Fitting an antibody to a phage tail assembly chaperone

A tyrosine sits on one of the helices of this binding site, among greasy side chains and a scattering of charges. It belongs to our target, the phage tail assembly chaperone (TAC) from Amphritea atlantica, and the binder facing it is an antibody Fv.

Target sequence: MPLFDPKKTRLGKPVKKSFMGADVYILTGLNALQGIRFHEELAALDDKAEDFKVRYDAAVVKHRVVNAKGEPLYSDTVDELAKNHDSKLISQLCTVVLSAMDAPHQVGDAVKN

Starting design: VH: QVQLVQSGAEVKKPGASVKVSCKASGYFPPYYSYHWVRQAPGQGLEWIGKIKLRNGKTHFNQKFEDRATLTVDRSTSTVYMELSSLRSEDTAVYYCAKSVPLQPTYWGQGTTVTVSS VL: DIQMTQSPSSLSASVGDRVTITCRTSGNIGNFLAWYQQKPGKAPKLLIYNAFIRDDAVPSRFSGSGSGTDYTLTISSLQPEDFATYYCQHEFWSAWTFGGGTKVEIK

A model of the two together, with the target as the first chain:
């Protein structure tokens, strides 16, 4: 009986996508600390507020869009993204994140968070 | 680890109350919300309400607001739904479900509640 | 509150057919939409969440599409195990709302 390979629990690499003619990288899986930070930020949003969708999209982009080195592309807060960035473009980038997360049941892929 | 286990079937008389439990195995982080949904025989799915674990805040379908109560016991990782002033039309399967954004929603197995005279 | 209008309410189809089920919402729900499959006597089974994302172990013949107020579940080649009732559901806007369901029956 083969031994379980501990590398099978490692996160996969960021997924490369194109946005506005440039490369962006998407975290489809998060480590434990990243996951806690992301989910706590989303849980703190007021889901009755008029701007909930705008802030939701900003949070997804902030926590899941990275550069080629895997570092967050945006240093902005969610509030700064919601106030100072084009909401249509942030929403479109959020859609790119969601499209990268629609990965089929592939053996060996990182578990998506 | 994503398993939600609900309490067993209940038979109640009109006017009584029922309290259904939903126990999470293991992970019970505060950023989860727990929802209750029911389905009467041959009918669709009907949302009852939710409780946010972070702050205990609840939000109900207006239909149930006067009769439904959601609580949490963090020491046992258990969420409760209580429905009072039961009527025959409350006969249904009651489901709990837990959710967090960008993760799948996980459902309990359901609890059959029968209200009969 | 968001109202969900699911169509058709029922359909008859043969194995191998392409099946399309639609969900129209009363306001823009920003991809906060899920699709469920339910067979008699069983809990709802999640198929698609966030409009596009297949749940783990869901066959690739199931796909979600749409945006804004119009969303679609597609079964590209219907299989015998796919005869069930399907529900759309809005989540994360103050409340959950379910569509009325679509019963997919064998022809």
């Amino acid at each position: 009986m083969p031994l379980f390979d501990p590398k099978k629990t490692r996160l996969g690499k960021p997924v490369k996508k194109s946005f506005m003619g440039a490369d962006v990288y998407i975290l489809t899986g998060l480590n434990a600390l990243q996951g806690i930070r992301f989910h706590e930020e989303l849980a703190a949003l007021d889901d009755k507020a008029e701007d909930f969708k705008v802030r939701y999209d900003a949070a997804v982009v902030k926590h899941r869009v990275v550069n080629a080195k895997g570092e967050p592309l945006y240093s902005d807060t969610v509030d700064e993204l919601a106030k100072n960035h084009d909401s249509k473009l942030i929403s479109q980038l959020c859609t790119v994140v969601l499209s990268a997360m629609d990965a089929p049941h592939q053996v060996g892929d990182a578990v998506k968070n | 680890q994503v398993q939600l286990v609900q309490s067993g079937a209940e038979v109640k008389k009109p006017g009584a109350s029922v309290k259904v439990s939903c126990k999470a195995s293991g992970y019970f982080p505060p950023y989860y919300s727990y929802h209750w949904v029911r389905q009467a025989p041959g009918q669709g799915l009907e949302w009852i309400g939710k409780i946010k674990l972070r702050n205990g805040k609840t939000h109900f379908n207006q239909k149930f607001e006067d009769r439904a109560t959601l609580t949490v016991d963090r020491s046992t990782s258990t969420v409760y739904m209580e429905l009072s002033s039961l009527r025959s039309e409350d006969t249904a399967v009651y489901y709990c479900a837990k959710s967090v954004p960008l993760q799948p929603t996980y459902w309990g197995q359901g609890t059959t509640v029968t209200v009969s005279s | 509150d968001i109202q969900m209008t699911q169509s058709p309410s029922s359909l008859s189809a043969s194995v191998g057919d392409r099946v399309t089920i639609t969900c129209r919402t009363s306001g823009n729900i920003g991809n906060f939409l899920a699709w469920y499959q339910q067979k008699p006597g069983k809990a709802p089974k999640l198929l698609i969440y966030n409009a596009f994302i297949r749940d783990d172990a869901v066959p690739s013949r199931f796909s979600g599409s749409g945006s804004g107020t119009d969303y679609t579940l597609t079964i590209s080649s219907l299989q015998p195990e796919d005869f069930a009732t399907y529900y759309c559901q809005h989540e994360f806007w103050s409340a959950w709302t379910f569509g009325g369901g679509t019963k997919v029956e064998i022809k």

All structures and binding outcomes here are predictions, with no measurements behind them. Numbering runs sequentially along each chain, not by an antibody scheme. Binder residues are marked heavy-chain or light-chain, and each round builds on the best design so far.

Round 1. Does heavy-chain P101->T bind more or less avidly than the starting design? Result: less avidly, by prediction. The proline in CDR-H3 rests against target L42 and Y56, while the threonine variant finds no reliable placement. A branched, polar side chain may fit poorly here, so proline stays.

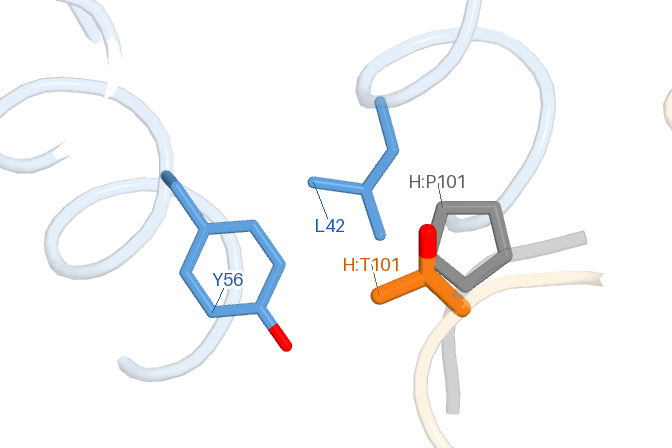
Heavy-chain P101->T beside target L42 and Y56, with the old side chain gray, the new one orange and target residues blue. In every panel, a dashed line is a polar contact in that particular model; the text follows the consensus of the predictions, so the two can differ.

Round 2. True or false: light-chain D56->Q with W93->K leaves binding about the same? Result: false; predicted binding improves. The tryptophan lies against target K53, whereas the lysine only grazes target D47 and K48, and light-chain position 56 has no lasting contact either way. The pose shifts: heavy-chain K52 trades a hydrogen bond to the target A43 backbone for a salt bridge with target D47, though light-chain E91 also nears that like charge. A more positive binder may suit this acidic spot. Both substitutions carry forward.

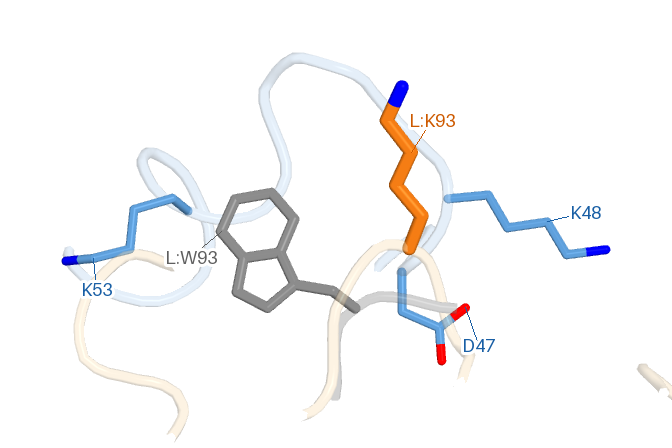
Light-chain W93->K with target D47, K48 and K53.

Round 3. How does heavy-chain Y31->I with light-chain N31->Y and I53->V stack up against the best design so far? Result: behind it in predicted binding. The isoleucine keeps target H39 but exchanges E40 for A43, and the valine leaves target L98 and M101 for D102. The new tyrosine reaches target Y56, C94 and L98 and hydrogen-bonds to D57, where asparagine had no steady partner. Extra contacts do not guarantee a better design, and the trio is dropped.

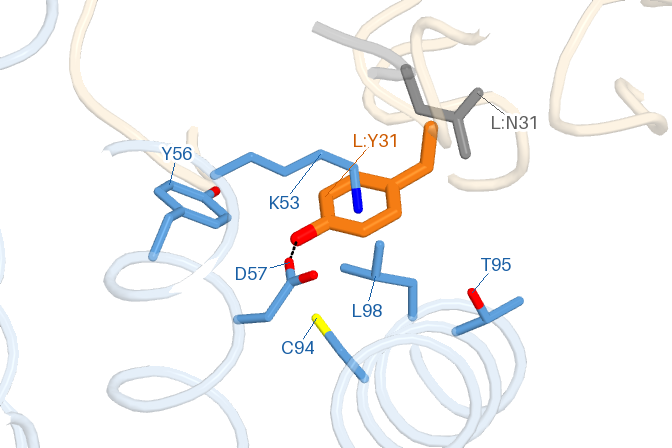
Light-chain N31->Y among target Y56, D57, C94 and L98.

Round 4. Does heavy-chain Q103->Y help, hurt or make no difference? Result: it hurts predicted binding badly. The glutamine hydrogen-bonds to target Y56, and with tyrosine the complex cannot be placed with confidence. A rigid ring probably cannot reproduce the bond made by a slim, flexible amide.

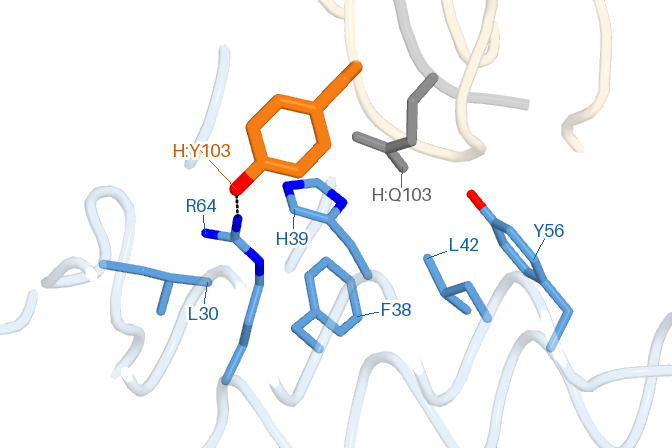
Heavy-chain Q103->Y near target F38, H39, L42 and Y56.

Round 5. Is binding more or less avid with heavy-chain Y31->I plus light-chain N31->Y and W96->F? Result: far less avid, as modelled. Of the original residues, only heavy-chain Y31 holds the target steadily, at H39 and E40. The variant has no trustworthy pose, so the contacts cannot apportion the loss.

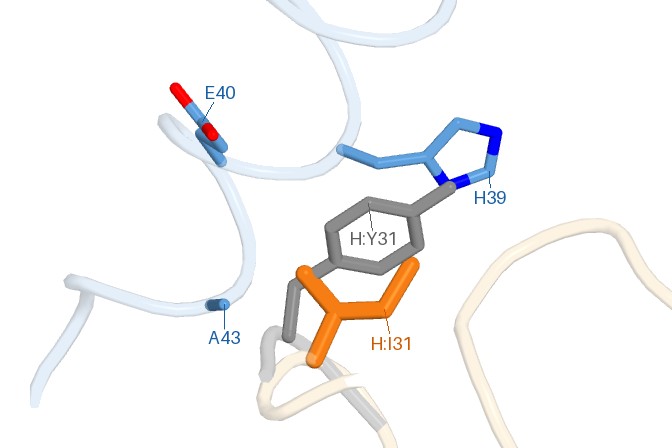
Heavy-chain Y31->I with target H39, E40 and A43.

Round 6. True or false: heavy-chain K52->A with R54->K binds about as well as the best design so far? Result: false; it is predicted to bind worse. The original CDR-H2 pair forms salt bridges with target D47 and E40, respectively. Alanine reaches nothing, the new lysine merely brushes target E40 and A43, and heavy-chain K50 loses its own bridge to target D47. Lost charge pairing is a likely cause.

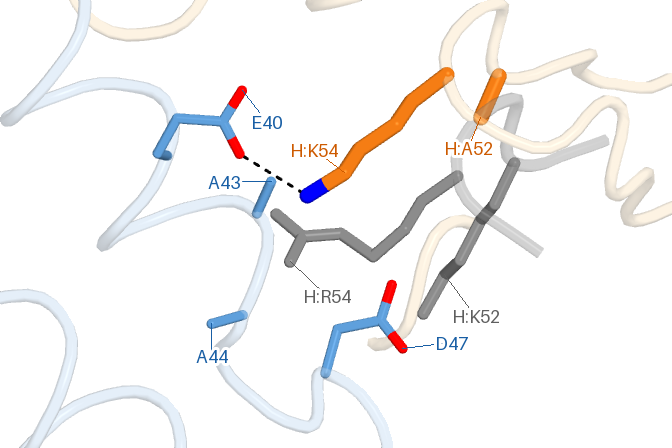
Heavy-chain K52->A and R54->K facing target E40, A43 and D47.

Round 7. Where does heavy-chain Y31->I stand on its own? Result: behind the best design so far, by prediction. The tyrosine's contact with target H39 and E40 gives way to an uncertain pose. This isolates a cost that may also weigh on rounds 3 and 5, and suggests that a broad ring with a polar tip suits these neighbors better than isoleucine.

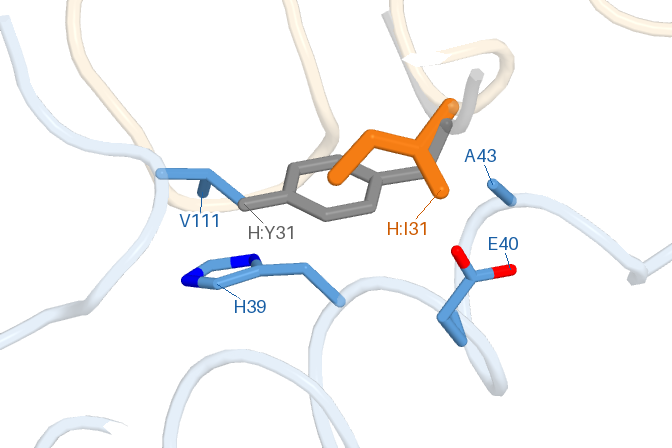
Heavy-chain Y31->I near target H39, E40 and A43.

Round 8. Is heavy-chain Q103->Y with light-chain N31->Y helpful, harmful or neutral? Result: harmful to predicted binding. Heavy-chain position 103 gives up its hydrogen bond to target Y56 and leans on H39. The light-chain tyrosine again bonds to target D57 and lies against K53, Y56, C94 and L98. The loss is milder than in round 4, hinting that this tyrosine compensates in part, but neither substitution is kept.

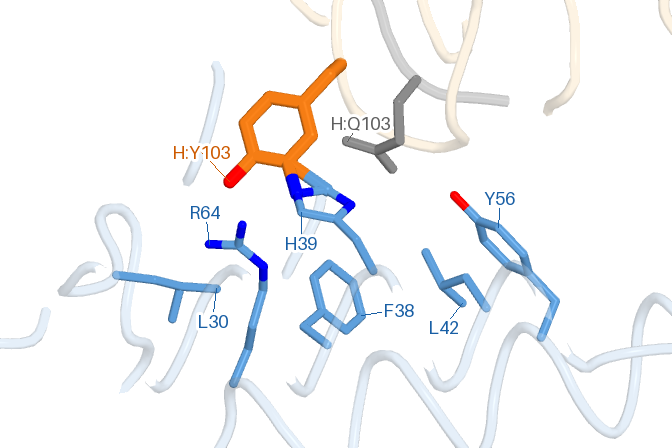
Heavy-chain Q103->Y with target H39, Y56 and their neighbors.

Round 9. Does heavy-chain Y31->I with the light-chain reversion Q56->D bind more or less avidly? Result: much less avidly, in the prediction. No dependable pose remains to replace the tyrosine's hold on target H39 and E40. The drop exceeds that in round 7, which argues for glutamine at light-chain 56, although no direct contact explains why.

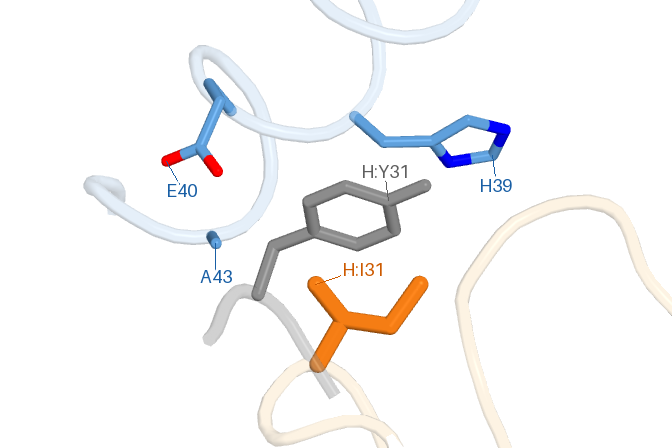
Heavy-chain Y31->I alongside target H39, E40 and A43.

Round 10. True or false: light-chain N31->Y, I53->V and S94->G together leave binding about level? Result: false; predicted binding is far better. The tyrosine adds contact with target K53, Y56 and L98 and a hydrogen bond to D57. Valine preserves isoleucine's contacts with target L98 and M101, while glycine surrenders serine's hydrogen bonds to target D47. Heavy-chain L102 gains a backbone hydrogen bond to target Y56. The tyrosine's ring and hydroxyl plausibly suit this partly greasy, partly charged patch, but credit belongs to the trio, which carries forward.

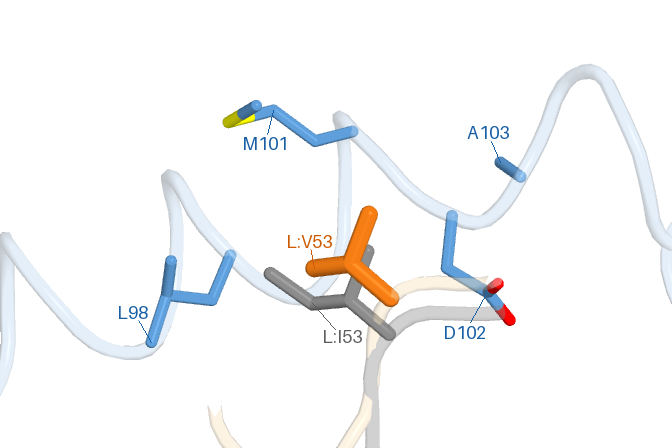
Light-chain I53->V beside target L98, M101 and D102.

Round 11. How does heavy-chain V100->L compare with the best design so far? Result: roughly level in computed binding. Valine touches target H39 and L42, and leucine only H39, while light-chain G94 gains a backbone hydrogen bond to target D47. Either aliphatic side chain seems acceptable, and valine stays.

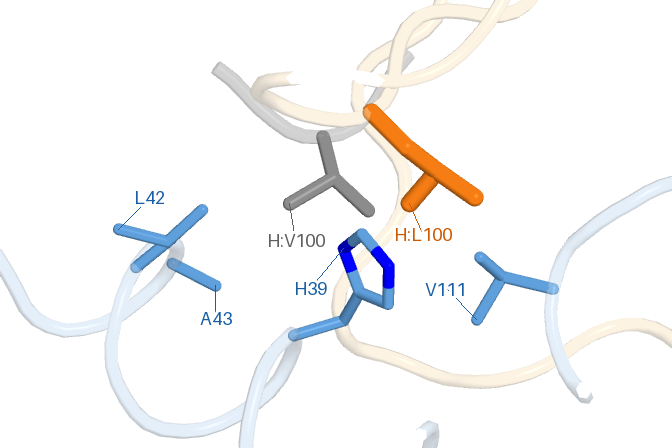
Heavy-chain V100->L with target H39, L42 and A43.

Round 12. Does heavy-chain Y31->H with light-chain F32->L help, hurt or do neither? Result: it is expected to hurt binding greatly. The tyrosine covers target H39 and E40, the phenylalanine covers target F52, K53 and Y56, and their replacements yield no convincing pose. Smaller side chains may leave these surfaces poorly filled, though the two effects cannot be separated.

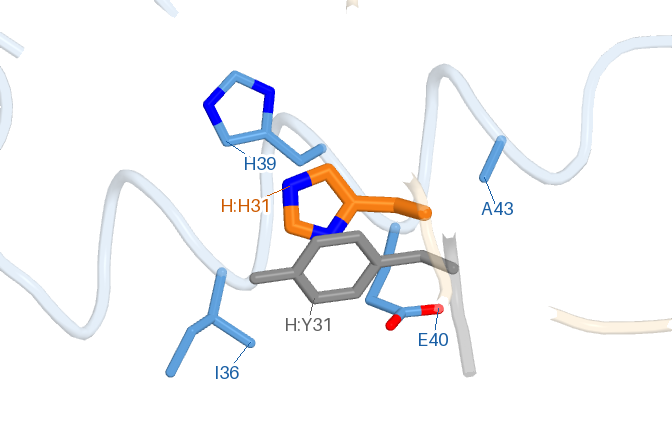
Heavy-chain Y31->H near target I36, H39 and E40.

Round 13. Is the light-chain G94->Q variant more or less avid? Result: far less avid, by prediction. Glycine only skims target D47, yet glutamine leaves the pose unresolved. Since the earlier serine also fits, this stretch of CDR-L3 may have room only for small residues.

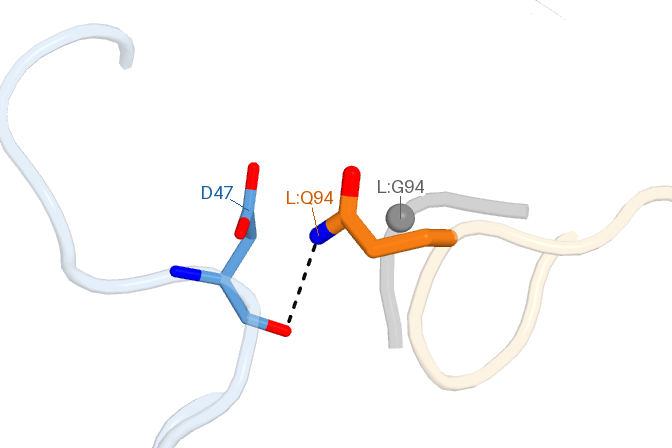
Light-chain G94->Q beside target D47.

Round 14. True or false: light-chain V53->A binds about as well as the best design so far? Result: false; modelled binding is far worse. Valine meets target L98 and M101, but alanine touches D102 instead. The pose moves, and light-chain R54 loses its hydrogen bond to the target D102 backbone. A lone methyl group is probably too small to hold this hydrophobic patch.

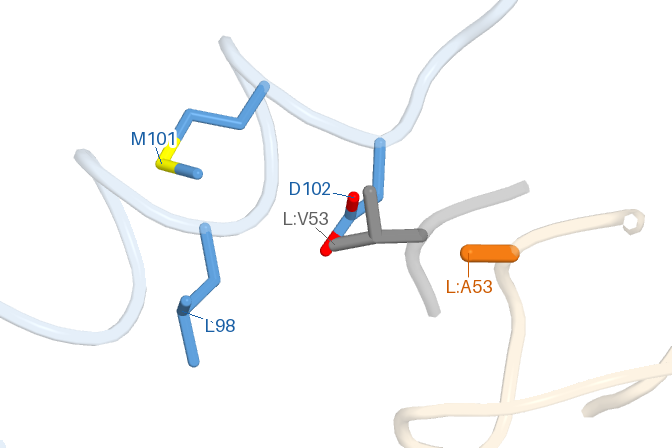
Light-chain V53->A with target L98, M101 and D102.

Round 15. How does the framework substitution light-chain Y49->W stack up? Result: far behind in predicted binding. Both rings make only glancing contact with target M101, so local contacts explain little. The pose shifts and the CDR-H3 contacts rearrange, suggesting that the larger ring acts indirectly.

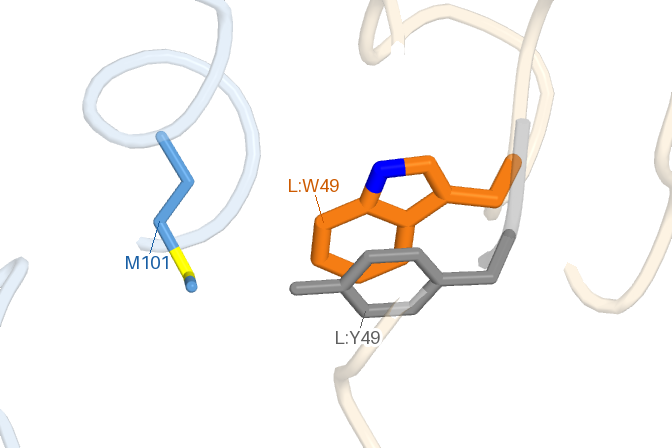
Light-chain Y49->W near target M101.

Round 16. Are heavy-chain R54->S and Q103->S with light-chain F52->P helpful, harmful or neutral? Result: harmful, as computed. The serines forfeit the salt bridge to target E40 and the hydrogen bond to target Y56, and proline keeps little of phenylalanine's contact with target L98. The replacements look too short to reach these partners, but none can be blamed individually.

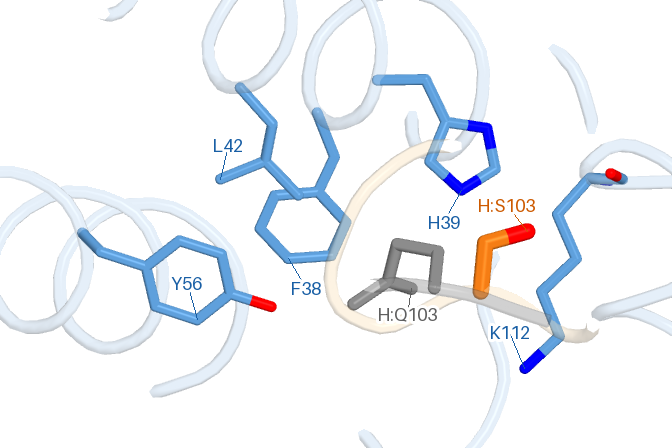
Heavy-chain Q103->S among target F38, H39, L42 and Y56.

Round 17. Does heavy-chain P101->A bind more or less avidly than the best design so far? Result: more avidly, by prediction. Alanine retains the backbone hydrogen bond to target Y56 and now also nestles against that residue. Heavy-chain V100 gains target A43, while heavy-chain L102 loses its contacts with target Y56. Read alongside round 1, this suggests a snug position that prefers a compact, nonpolar side chain. The alanine is kept.

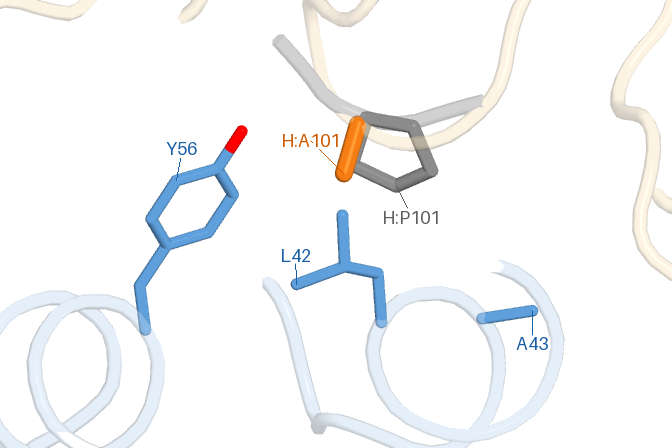
Heavy-chain P101->A with target L42, A43 and Y56.

The overall best is the round 17 design, with a confidently modelled interface and far better predicted binding than the start. It carries heavy-chain P101->A and light-chain N31->Y, I53->V, D56->Q, W93->K and S94->G.

Final design: VH: QVQLVQSGAEVKKPGASVKVSCKASGYFPPYYSYHWVRQAPGQGLEWIGKIKLRNGKTHFNQKFEDRATLTVDRSTSTVYMELSSLRSEDTAVYYCAKSVALQPTYWGQGTTVTVSS VL: DIQMTQSPSSLSASVGDRVTITCRTSGNIGYFLAWYQQKPGKAPKLLIYNAFVRDQAVPSRFSGSGSGTDYTLTISSLQPEDFATYYCQHEFKGAWTFGGGTKVEIK

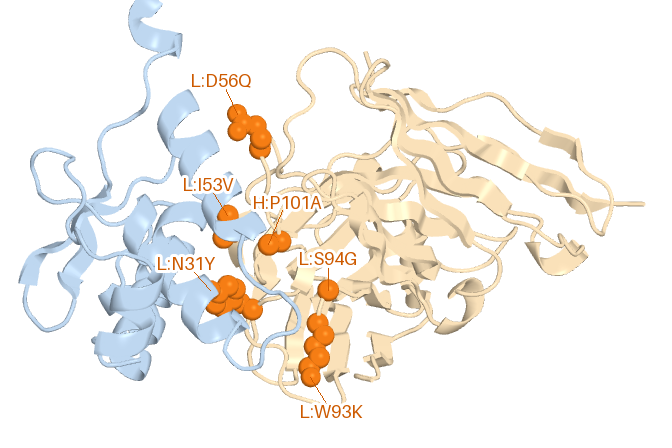
The final complex, with the target pale blue, the binder pale orange and side chains that differ from the start shown as orange spheres.

So what does this target want? The predictions favor surrounding target Y56 from both chains: alanine at heavy-chain 101, a hydrogen-bonding glutamine at heavy-chain 103, and aromatic rings at light-chain 31 and 32, with the tyrosine at 31 also bonding to target D57. They favor tyrosine at heavy-chain 31 over target H39 and E40, valine or leucine at heavy-chain 100, and hydrophobic cover for target L98 and M101 from light-chain F52 and V53. The favored design also answers target acids with positive charges: heavy-chain K50 and K52 meet target D47, light-chain K93 meets target E50, and light-chain R54 meets target D102.

The predictions argue against added bulk at heavy-chain 103 or light-chain 49, a long side chain at light-chain 94, and threonine at heavy-chain 101. They also disfavor isoleucine at heavy-chain 31, trimming light-chain 53 to alanine, and giving up the CDR-H2 salt bridges.